How does a small protein hold on to a surface that is part bare strand edge and part helix? The strand offers backbone hydrogen bonds, while the helix mixes greasy side chains with charged ones. That is the problem posed by our target, a sensor histidine kinase NatK-like C-terminal domain-containing protein from Eubacteriales.

Here is the target: MFEKLPCSEMTFCAILSNVLENAMHAVQKQSGQDRRVYLSIFERSGHLLMLEKNPTDTPPVFSDGIPVTTREGHGIGVQNVIYYVEQEHGQYQFYLDGRDFTVRILL

And here is our starting design, a 79-residue minibinder: MPIEMIFDLPYRDPETGEFKVIKLREVIDPDPESLIKFAAKVPLDVFAVYGREKLKDEKEIEEKVEKYVEVLRKLFESQ

Co-folded model of the target and the binder:
Amino acid sequence: MFEKLPCSEMTFCAILSNVLENAMHAVQKQSGQDRRVYLSIFERSGHLLMLEKNPTDTPPVFSDGIPVTTREGHGIGVQNVIYYVEQEHGQYQFYLDGRDFTVRILL
Amino acid sequence: MPIEMIFDLPYRDPETGEFKVIKLREVIDPDPESLIKFAAKVPLDVFAVYGREKLKDEKEIEEKVEKYVEVLRKLFESQ
């Protein structure tokens, strides 16, 4: 299945960079042991799935399933993820799983 | 304060064709360069093995990692 991925290396790296940069910014605000970034990438039925999780003490407010950041300029990464995923006709989902901010992407 | 990075990545063994999960775990400093260097392993596993190459040559692996580090660095700088 991974022999023919549906997106270019540049697009994949752009998605990855925005997801991980957002995760790093979020966990830098954490204290103690809650500074973890989890990433899982797997294939299912010819699609590439990306799941990212990071804990947050200050979860965002969601508007129509999209996180609305209150911090200066740091919400740009979510919009970039949406842009690149839509260019590939993929799906994205942002949600809280307990205290973990979670990003799910299907390409 | 350091950040724990836990990556579960898919991998197809080029010799056996067996599908596996490769677990990468590292504690890094919370700076862009440290993140970029660790994250470069992701496209290495996803795209570099796409051509069914055996990645046991340390020099070839280092060259591919450096390629993805540079790509990711440029993307971080554009943001």
């Amino acid at each position: 299945m991974f022999e023919k991925l549906p997106c270019s290396e540049m697009t994949f790296c752009a998605i990855l960079s925005n997801v991980l940069e957002n995760a790093m910014h979020a966990v830098q605000k954490q204290s103690g042991q809650d500074r973890r970034v989890y990433l899982s990438i797997f294939e299912r039925s010819g699609h590439l799935l990306m799941l990212e999780k990071n804990p947050t003490d200050t979860p965002p407010v969601f508007s129509d399933g999209i996180p609305v950041t209150t911090r200066e300029g740091h919400g740009i990464g979510v919009q970039n993820v949406i842009y690149y995923v839509e260019q590939e006709h993929g799906q994205y989902q942002f949600y809280l799983d307990g205290r973990d901010f979670t990003v799910r992407i299907l390409l | 304060m350091p950040i724990e990075m836990i990556f579960d990545l898919p991998y197809r063994d080029p010799e056996t064709g067996e599908f596996k999960v490769i677990k990468l775990r590292e504690v890094i400093d919370p700076d862009p360069e440290s993140l970029i260097k660790f994250a470069a392993k992701v496209p290495l596993d996803v795209f570099a093995v796409y051509g069914r190459e055996k990645l046991k040559d340390e020099k070839e692996i280092e060259e591919k990692v450096e390629k993805y580090v540079e790509v990711l660095r440029k993307l971080f700088e554009s943001q």

Every structure and outcome you will see is computed, with nothing measured at the bench. Each variant makes swaps in the binder and is compared with the reference, the best design so far.

## Variant 1: position 3

We begin with I to Y at position 3, on the binder's first strand, where isoleucine rests against target M24, V27 and R35. The predicted outcome is a large loss in engagement. Tyrosine keeps those partners and hydrogen-bonds to target Q28, but binder P30 loses its hold on that same residue. The larger ring may be crowding out a neighbour.

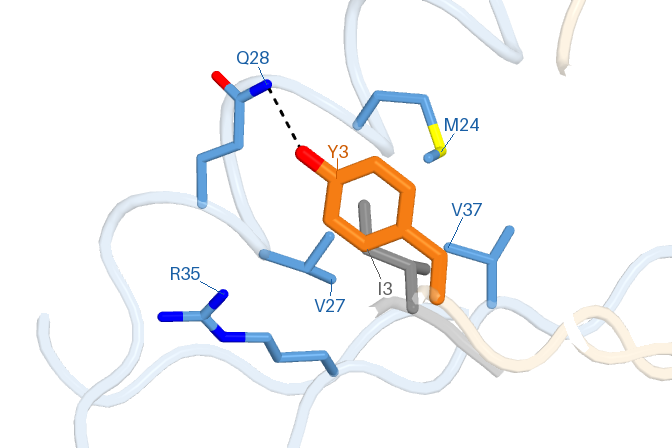
I to Y at position 3 near target M24, V27, Q28 and R35, with the old side chain gray, the new one orange and the target blue. The close-ups each come from a single predicted structure, whose polar contacts are dashed; the text follows the consensus of the predictions, so the two can differ.

## Variant 2: positions 7, 35 and 68

Now take F to L at position 7, L to N at 35 and Y to F at 68. Strand residue F7 touches target L20 and L39, first-helix L35 touches target L20 and M24, and second-helix Y68 hydrogen-bonds to target E9. As a binder, this variant is predicted to be far inferior. The model finds no convincing placement for it, so we cannot separate the loss of greasy surface from the loss of a hydroxyl.

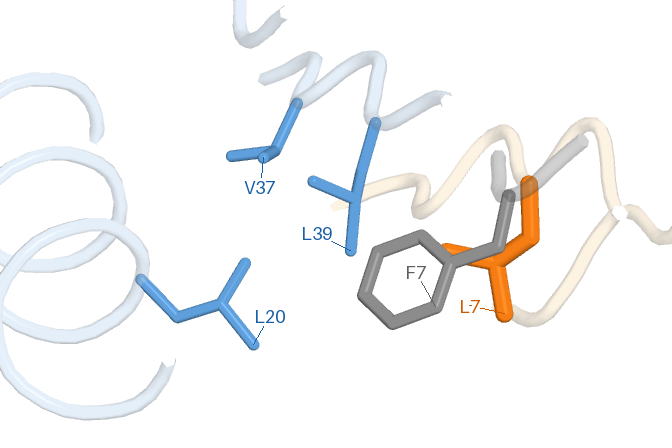
F to L at position 7, with target L20, V37 and L39.

## Variant 3: position 72

Next is L to G at position 72, where the second helix leans on target C13. The swap seems, in the model, to hurt binding badly. Glycine only grazes target S17, and contacts disappear elsewhere too. It probably leaves a hollow and loosens the helix.

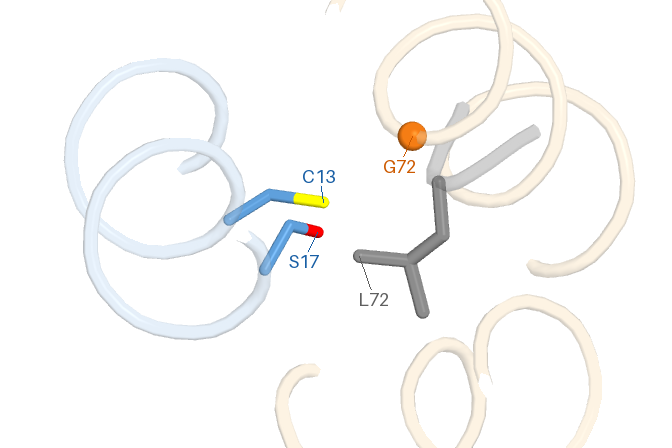
L to G at position 72, with target C13 and S17.

## Variant 4: positions 5, 10 and 76

Here we make M to K at position 5, P to K at 10 and F to W at 76. Strand residues M5 and P10 cover target V37, F2 and I41, while helical F76 meets target S17 and E21. Computed binding is much weaker. Tryptophan reaches target L20, E21 and M24, but neither lysine finds a lasting partner. Charges may suit those nonpolar patches poorly, though no swap is isolated.

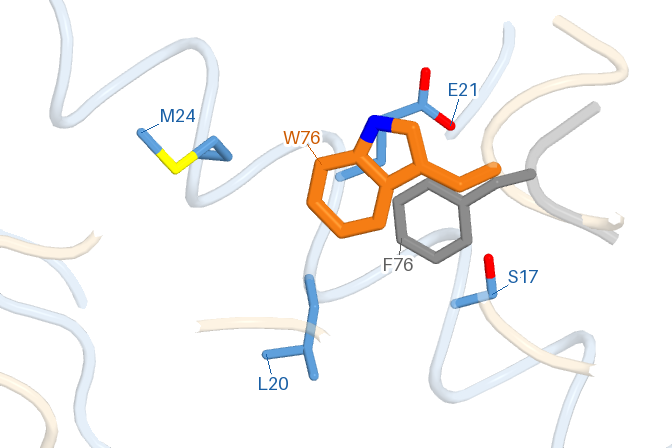
F to W at position 76, with target S17, L20, E21 and M24.

## Variant 5: positions 35, 46 and 72

Consider L to M at position 35, V to L at 46 and L to K at 72. The old helix residues touch target L20 and M24, F12, and C13, respectively. Predicted affinity falls. The binder shifts: M35 slides toward target H25 and Q28, L46 stays on target F12, and K72 pairs with target E21. The salt bridge apparently cannot repay the disturbed packing.

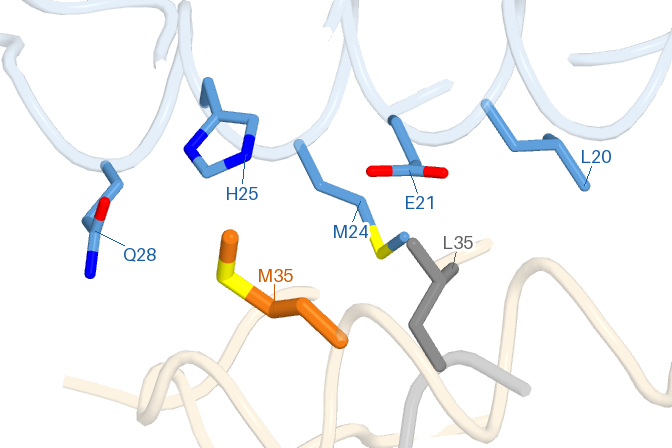
L to M at position 35, with target L20, M24, H25 and Q28.

## Variant 6: positions 3, 7 and 72

We combine I to E at position 3, F to P at 7 and L to K at 72. The originals lie against target M24, V27 and R35, then L20 and L39, then C13. The modelled result is a heavy loss, with no reliable docking arrangement. Proline could disrupt strand pairing, but two new charges on greasy sites are also suspects.

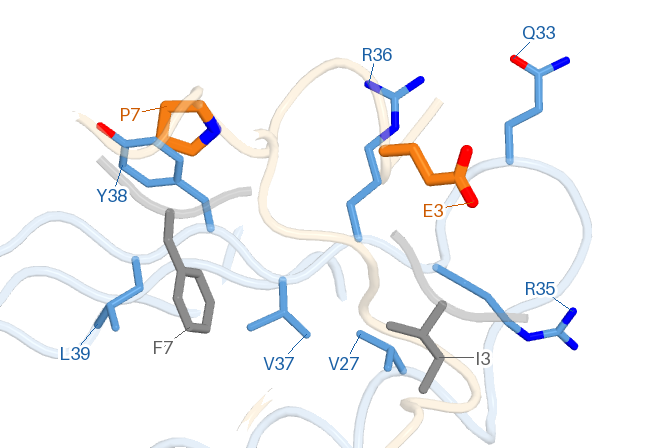
I to E at position 3 and F to P at 7, overlaid on the earlier pose, with target V27, R35, V37 and L39.

## Variant 7: position 52

Now R to G at position 52, a loop arginine that forms a salt bridge with target E3. This makes the binder superior in predicted binding, and it becomes the reference. Glycine holds no steady contact, but nearby binder Y50 now touches target E43 and hydrogen-bonds to its backbone. Perhaps a more pliable loop lets the tyrosine settle, which may be worth more than the ion pair.

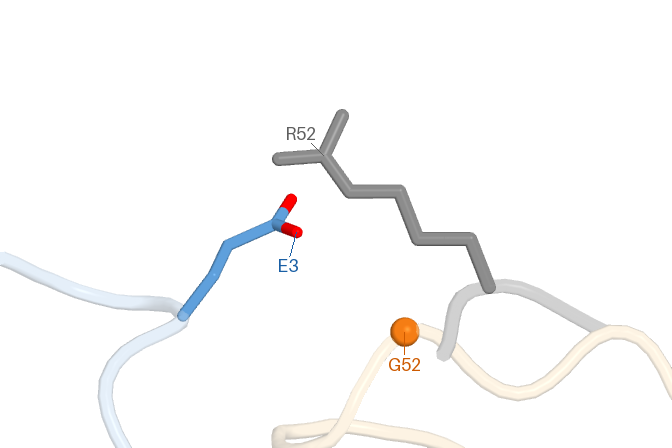
R to G at position 52, the old binder overlaid on the new pose, with target E3.

## Variant 8: position 72

With G52 in place, we repeat L to G at position 72, removing the leucine on target C13. By the calculation, binding suffers badly. Glycine again only brushes target S17, so the need for a side chain here seems independent of the loop.

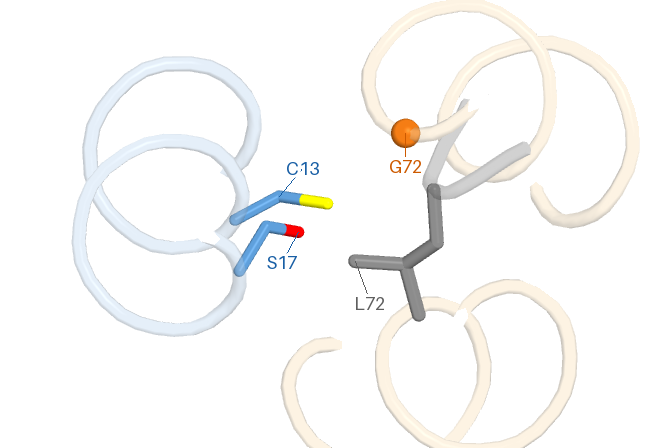
L to G at position 72, with target C13 and S17.

## Variant 9: positions 14, 30 and 75

Take P to K at position 14, P to E at 30 and L to Y at 75. Loop residue P14 has no regular partner, loop residue P30 holds target Q28, and helical L75 covers target C13, A14 and S17. Computed binding is tighter, and all three swaps enter the reference. E30 keeps target Q28 and adds a salt bridge to target R35, Y75 rests on target A14, and K14 just skims target M1. The charge pair is a plausible contributor, but the credit belongs to the set.

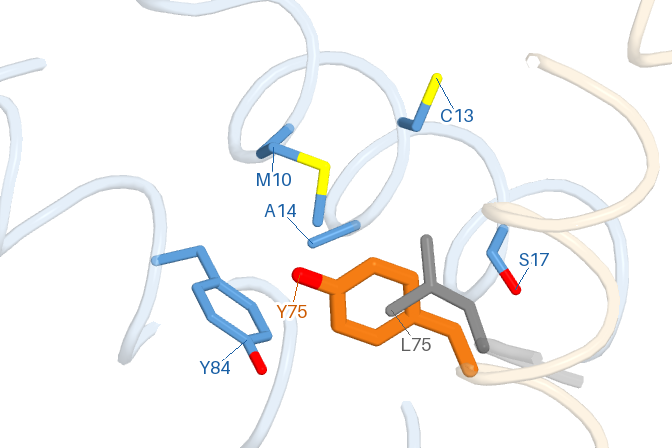
L to Y at position 75, with target C13, A14 and S17.

## Variant 10: positions 3, 71 and 79

Next come I to V at position 3, V to I at 71 and Q to R at 79. Binder I3 now touches target V27, helical V71 touches target M10 and C13, and terminal Q79 hydrogen-bonds to target N18 and E21. Predicted affinity stays about where it was, and we keep the reference. V3 and I71 retain those partners, while R79 keeps target N18 and forms a salt bridge with target E21. Similar chemistry likely does a similar job.

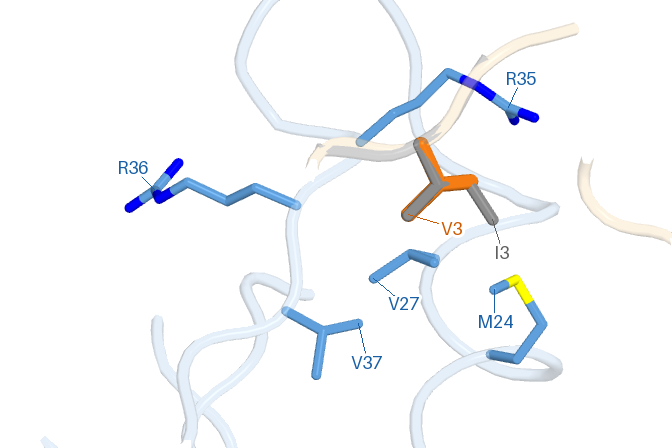
I to V at position 3, with target M24, V27 and R35.

## Variant 11: positions 9, 10 and 47

Here are L to R at position 9, P to V at 10 and F to L at 47. Binder L9 and P10 sit on target I41 and F42, and first-helix F47 spans target L5, E9 and F12. The predicted outcome is a steep loss. V10 gains a backbone hydrogen bond to target I41, but R9 hardly reaches that residue, and L47 leaves target F12 for K4 and L5. Thinner hydrophobic packing is a likely cause.

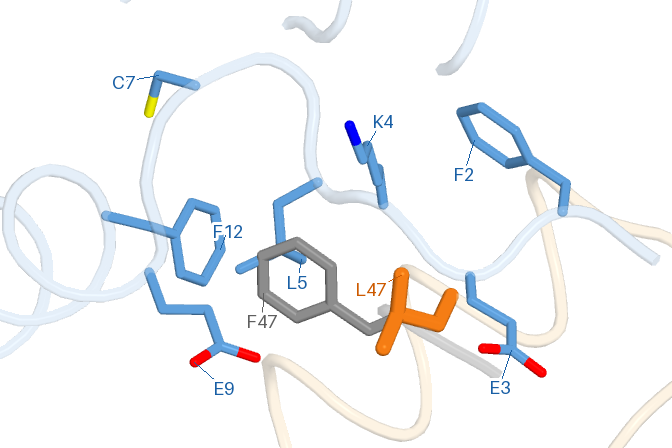
F to L at position 47, with target K4, L5, E9 and F12.

## Variant 12: positions 10, 68 and 71

Now P to L at position 10, Y to D at 68 and V to R at 71. Binder P10 touches target F42, Y68 engages target E9 and C13, and V71 covers target M10 and C13. We expect a far inferior binder from the model. L10 bonds to the backbone of target I41 and R71 pairs with target E9, but D68 puts a negative charge beside that glutamate. Repulsion and lost cover on target C13 may outweigh the gains.

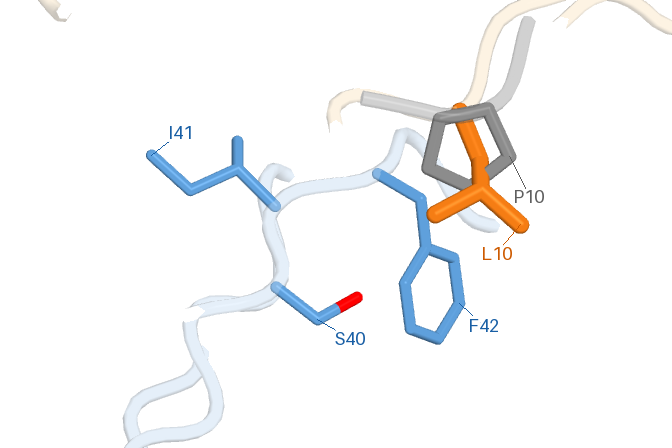
P to L at position 10, with target S40, I41 and F42.

## Variant 13: positions 30, 75 and 79

We try E to P at position 30, Y to L at 75 and Q to R at 79. The old residues engage target Q28 and R35, A14, and N18 and E21, respectively. In the model, this seems to hurt binding. R79 pairs with target E21 and L75 regains target C13, but the bridge to target R35 is gone. Since R79 appeared in a neutral variant, suspicion falls on the two reversions.

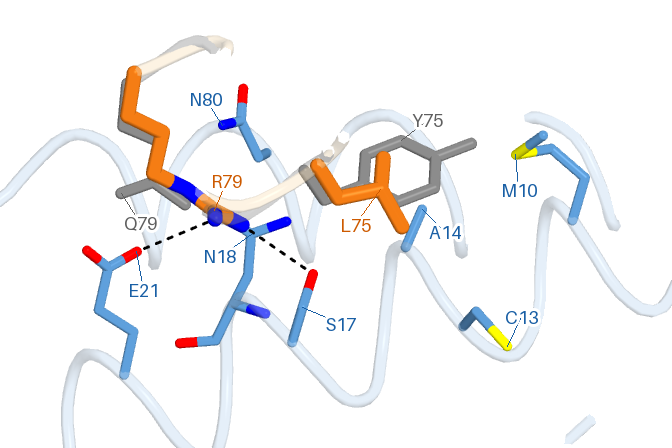
Q to R at position 79 and Y to L at 75, with target C13, A14, N18 and E21.

## Variant 14: positions 7, 30 and 75

Pair E to P at position 30 and Y to L at 75 with F to L at 7. Besides the partners just described, binder F7 touches target L39 and I41. Computed binding is weaker. L7 reaches only target L39, and P30 again offers target R35 no charge. The shared reversions could explain this without the smaller side chain at 7.

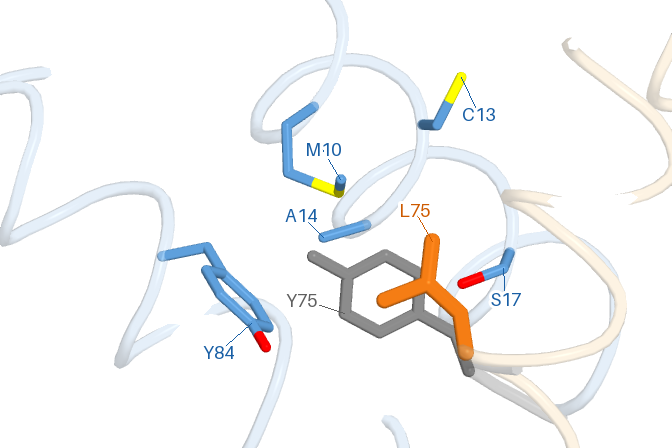
Y to L at position 75, with target C13, A14 and S17.

## Variant 15: positions 8, 30 and 75

Take D to K at position 8, E to P at 30 and Y to K at 75. Binder D8 hydrogen-bonds to target Y38 and pairs with the strand, E30 holds target Q28 and R35, and Y75 touches target A14. Predicted affinity drops. K8 keeps the strand pairing but loses target Y38, while K75 hydrogen-bonds to target Y84. Once more, giving up E30 and Y75 together may be the cost.

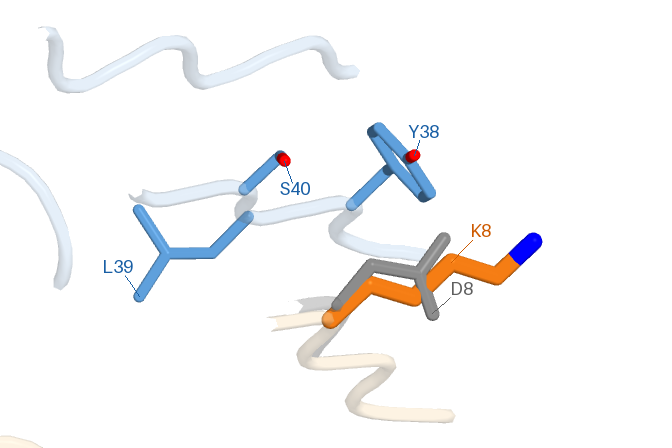
D to K at position 8, with target Y38, L39 and S40.

## Variant 16: position 68

Now Y to V at position 68, where tyrosine hydrogen-bonds to target E9 and lies against it and C13. The modelled outcome is a loss. Valine scarcely reaches target C13 and has no hydroxyl for E9, suggesting that reach, hydrogen bonding or both matter here.

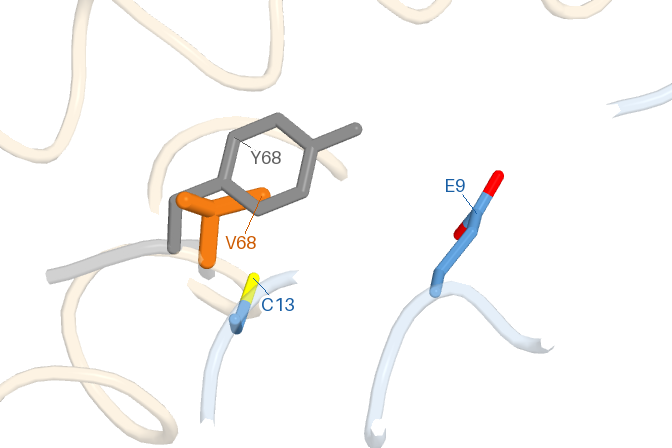
Y to V at position 68, with target E9 and C13.

## What this target asks for

The best design overall is variant 9, carrying K14, E30, G52 and Y75: MPIEMIFDLPYRDKETGEFKVIKLREVIDEDPESLIKFAAKVPLDVFAVYGGEKLKDEKEIEEKVEKYVEVLRKYFESQ

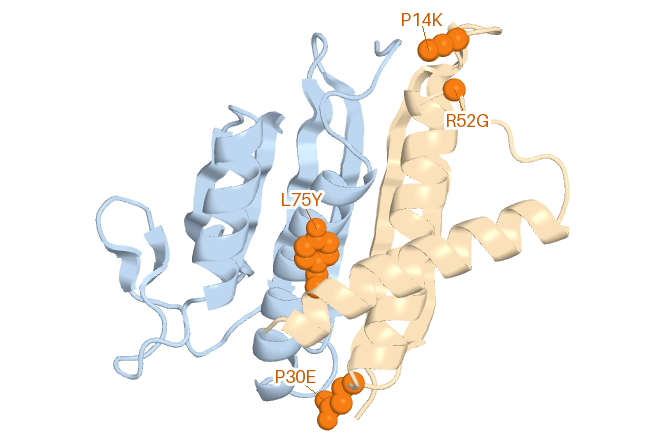
The whole final complex, target pale blue and binder pale orange, with side chains that differ from the start as orange spheres.

The predictions favor a binder strand whose positions 4, 6 and 8 pair with the target backbone from R35 to I41, flanked by nonpolar side chains. Position 3 appears to suit a compact branched residue. On the helices, they favor hydrophobic cover from binder V42, P43, V46 and F47 around target F12, and from V71 and L72 over target C13.

Around that core, they favor tyrosine at 68 facing target E9, glycine at 52 beside the well-seated Y50, and glutamate at 30 near target R35 together with tyrosine at 75, a pair never tested apart.

The single swaps argue against tyrosine at 3, glycine at 72 and valine at 68. The combined swaps warn, less firmly, against charges on greasy patches, proline within the pairing strand and an acid beside target E9. Above all, a new hydrogen bond or salt bridge is not predicted to pay when it costs the packing around it.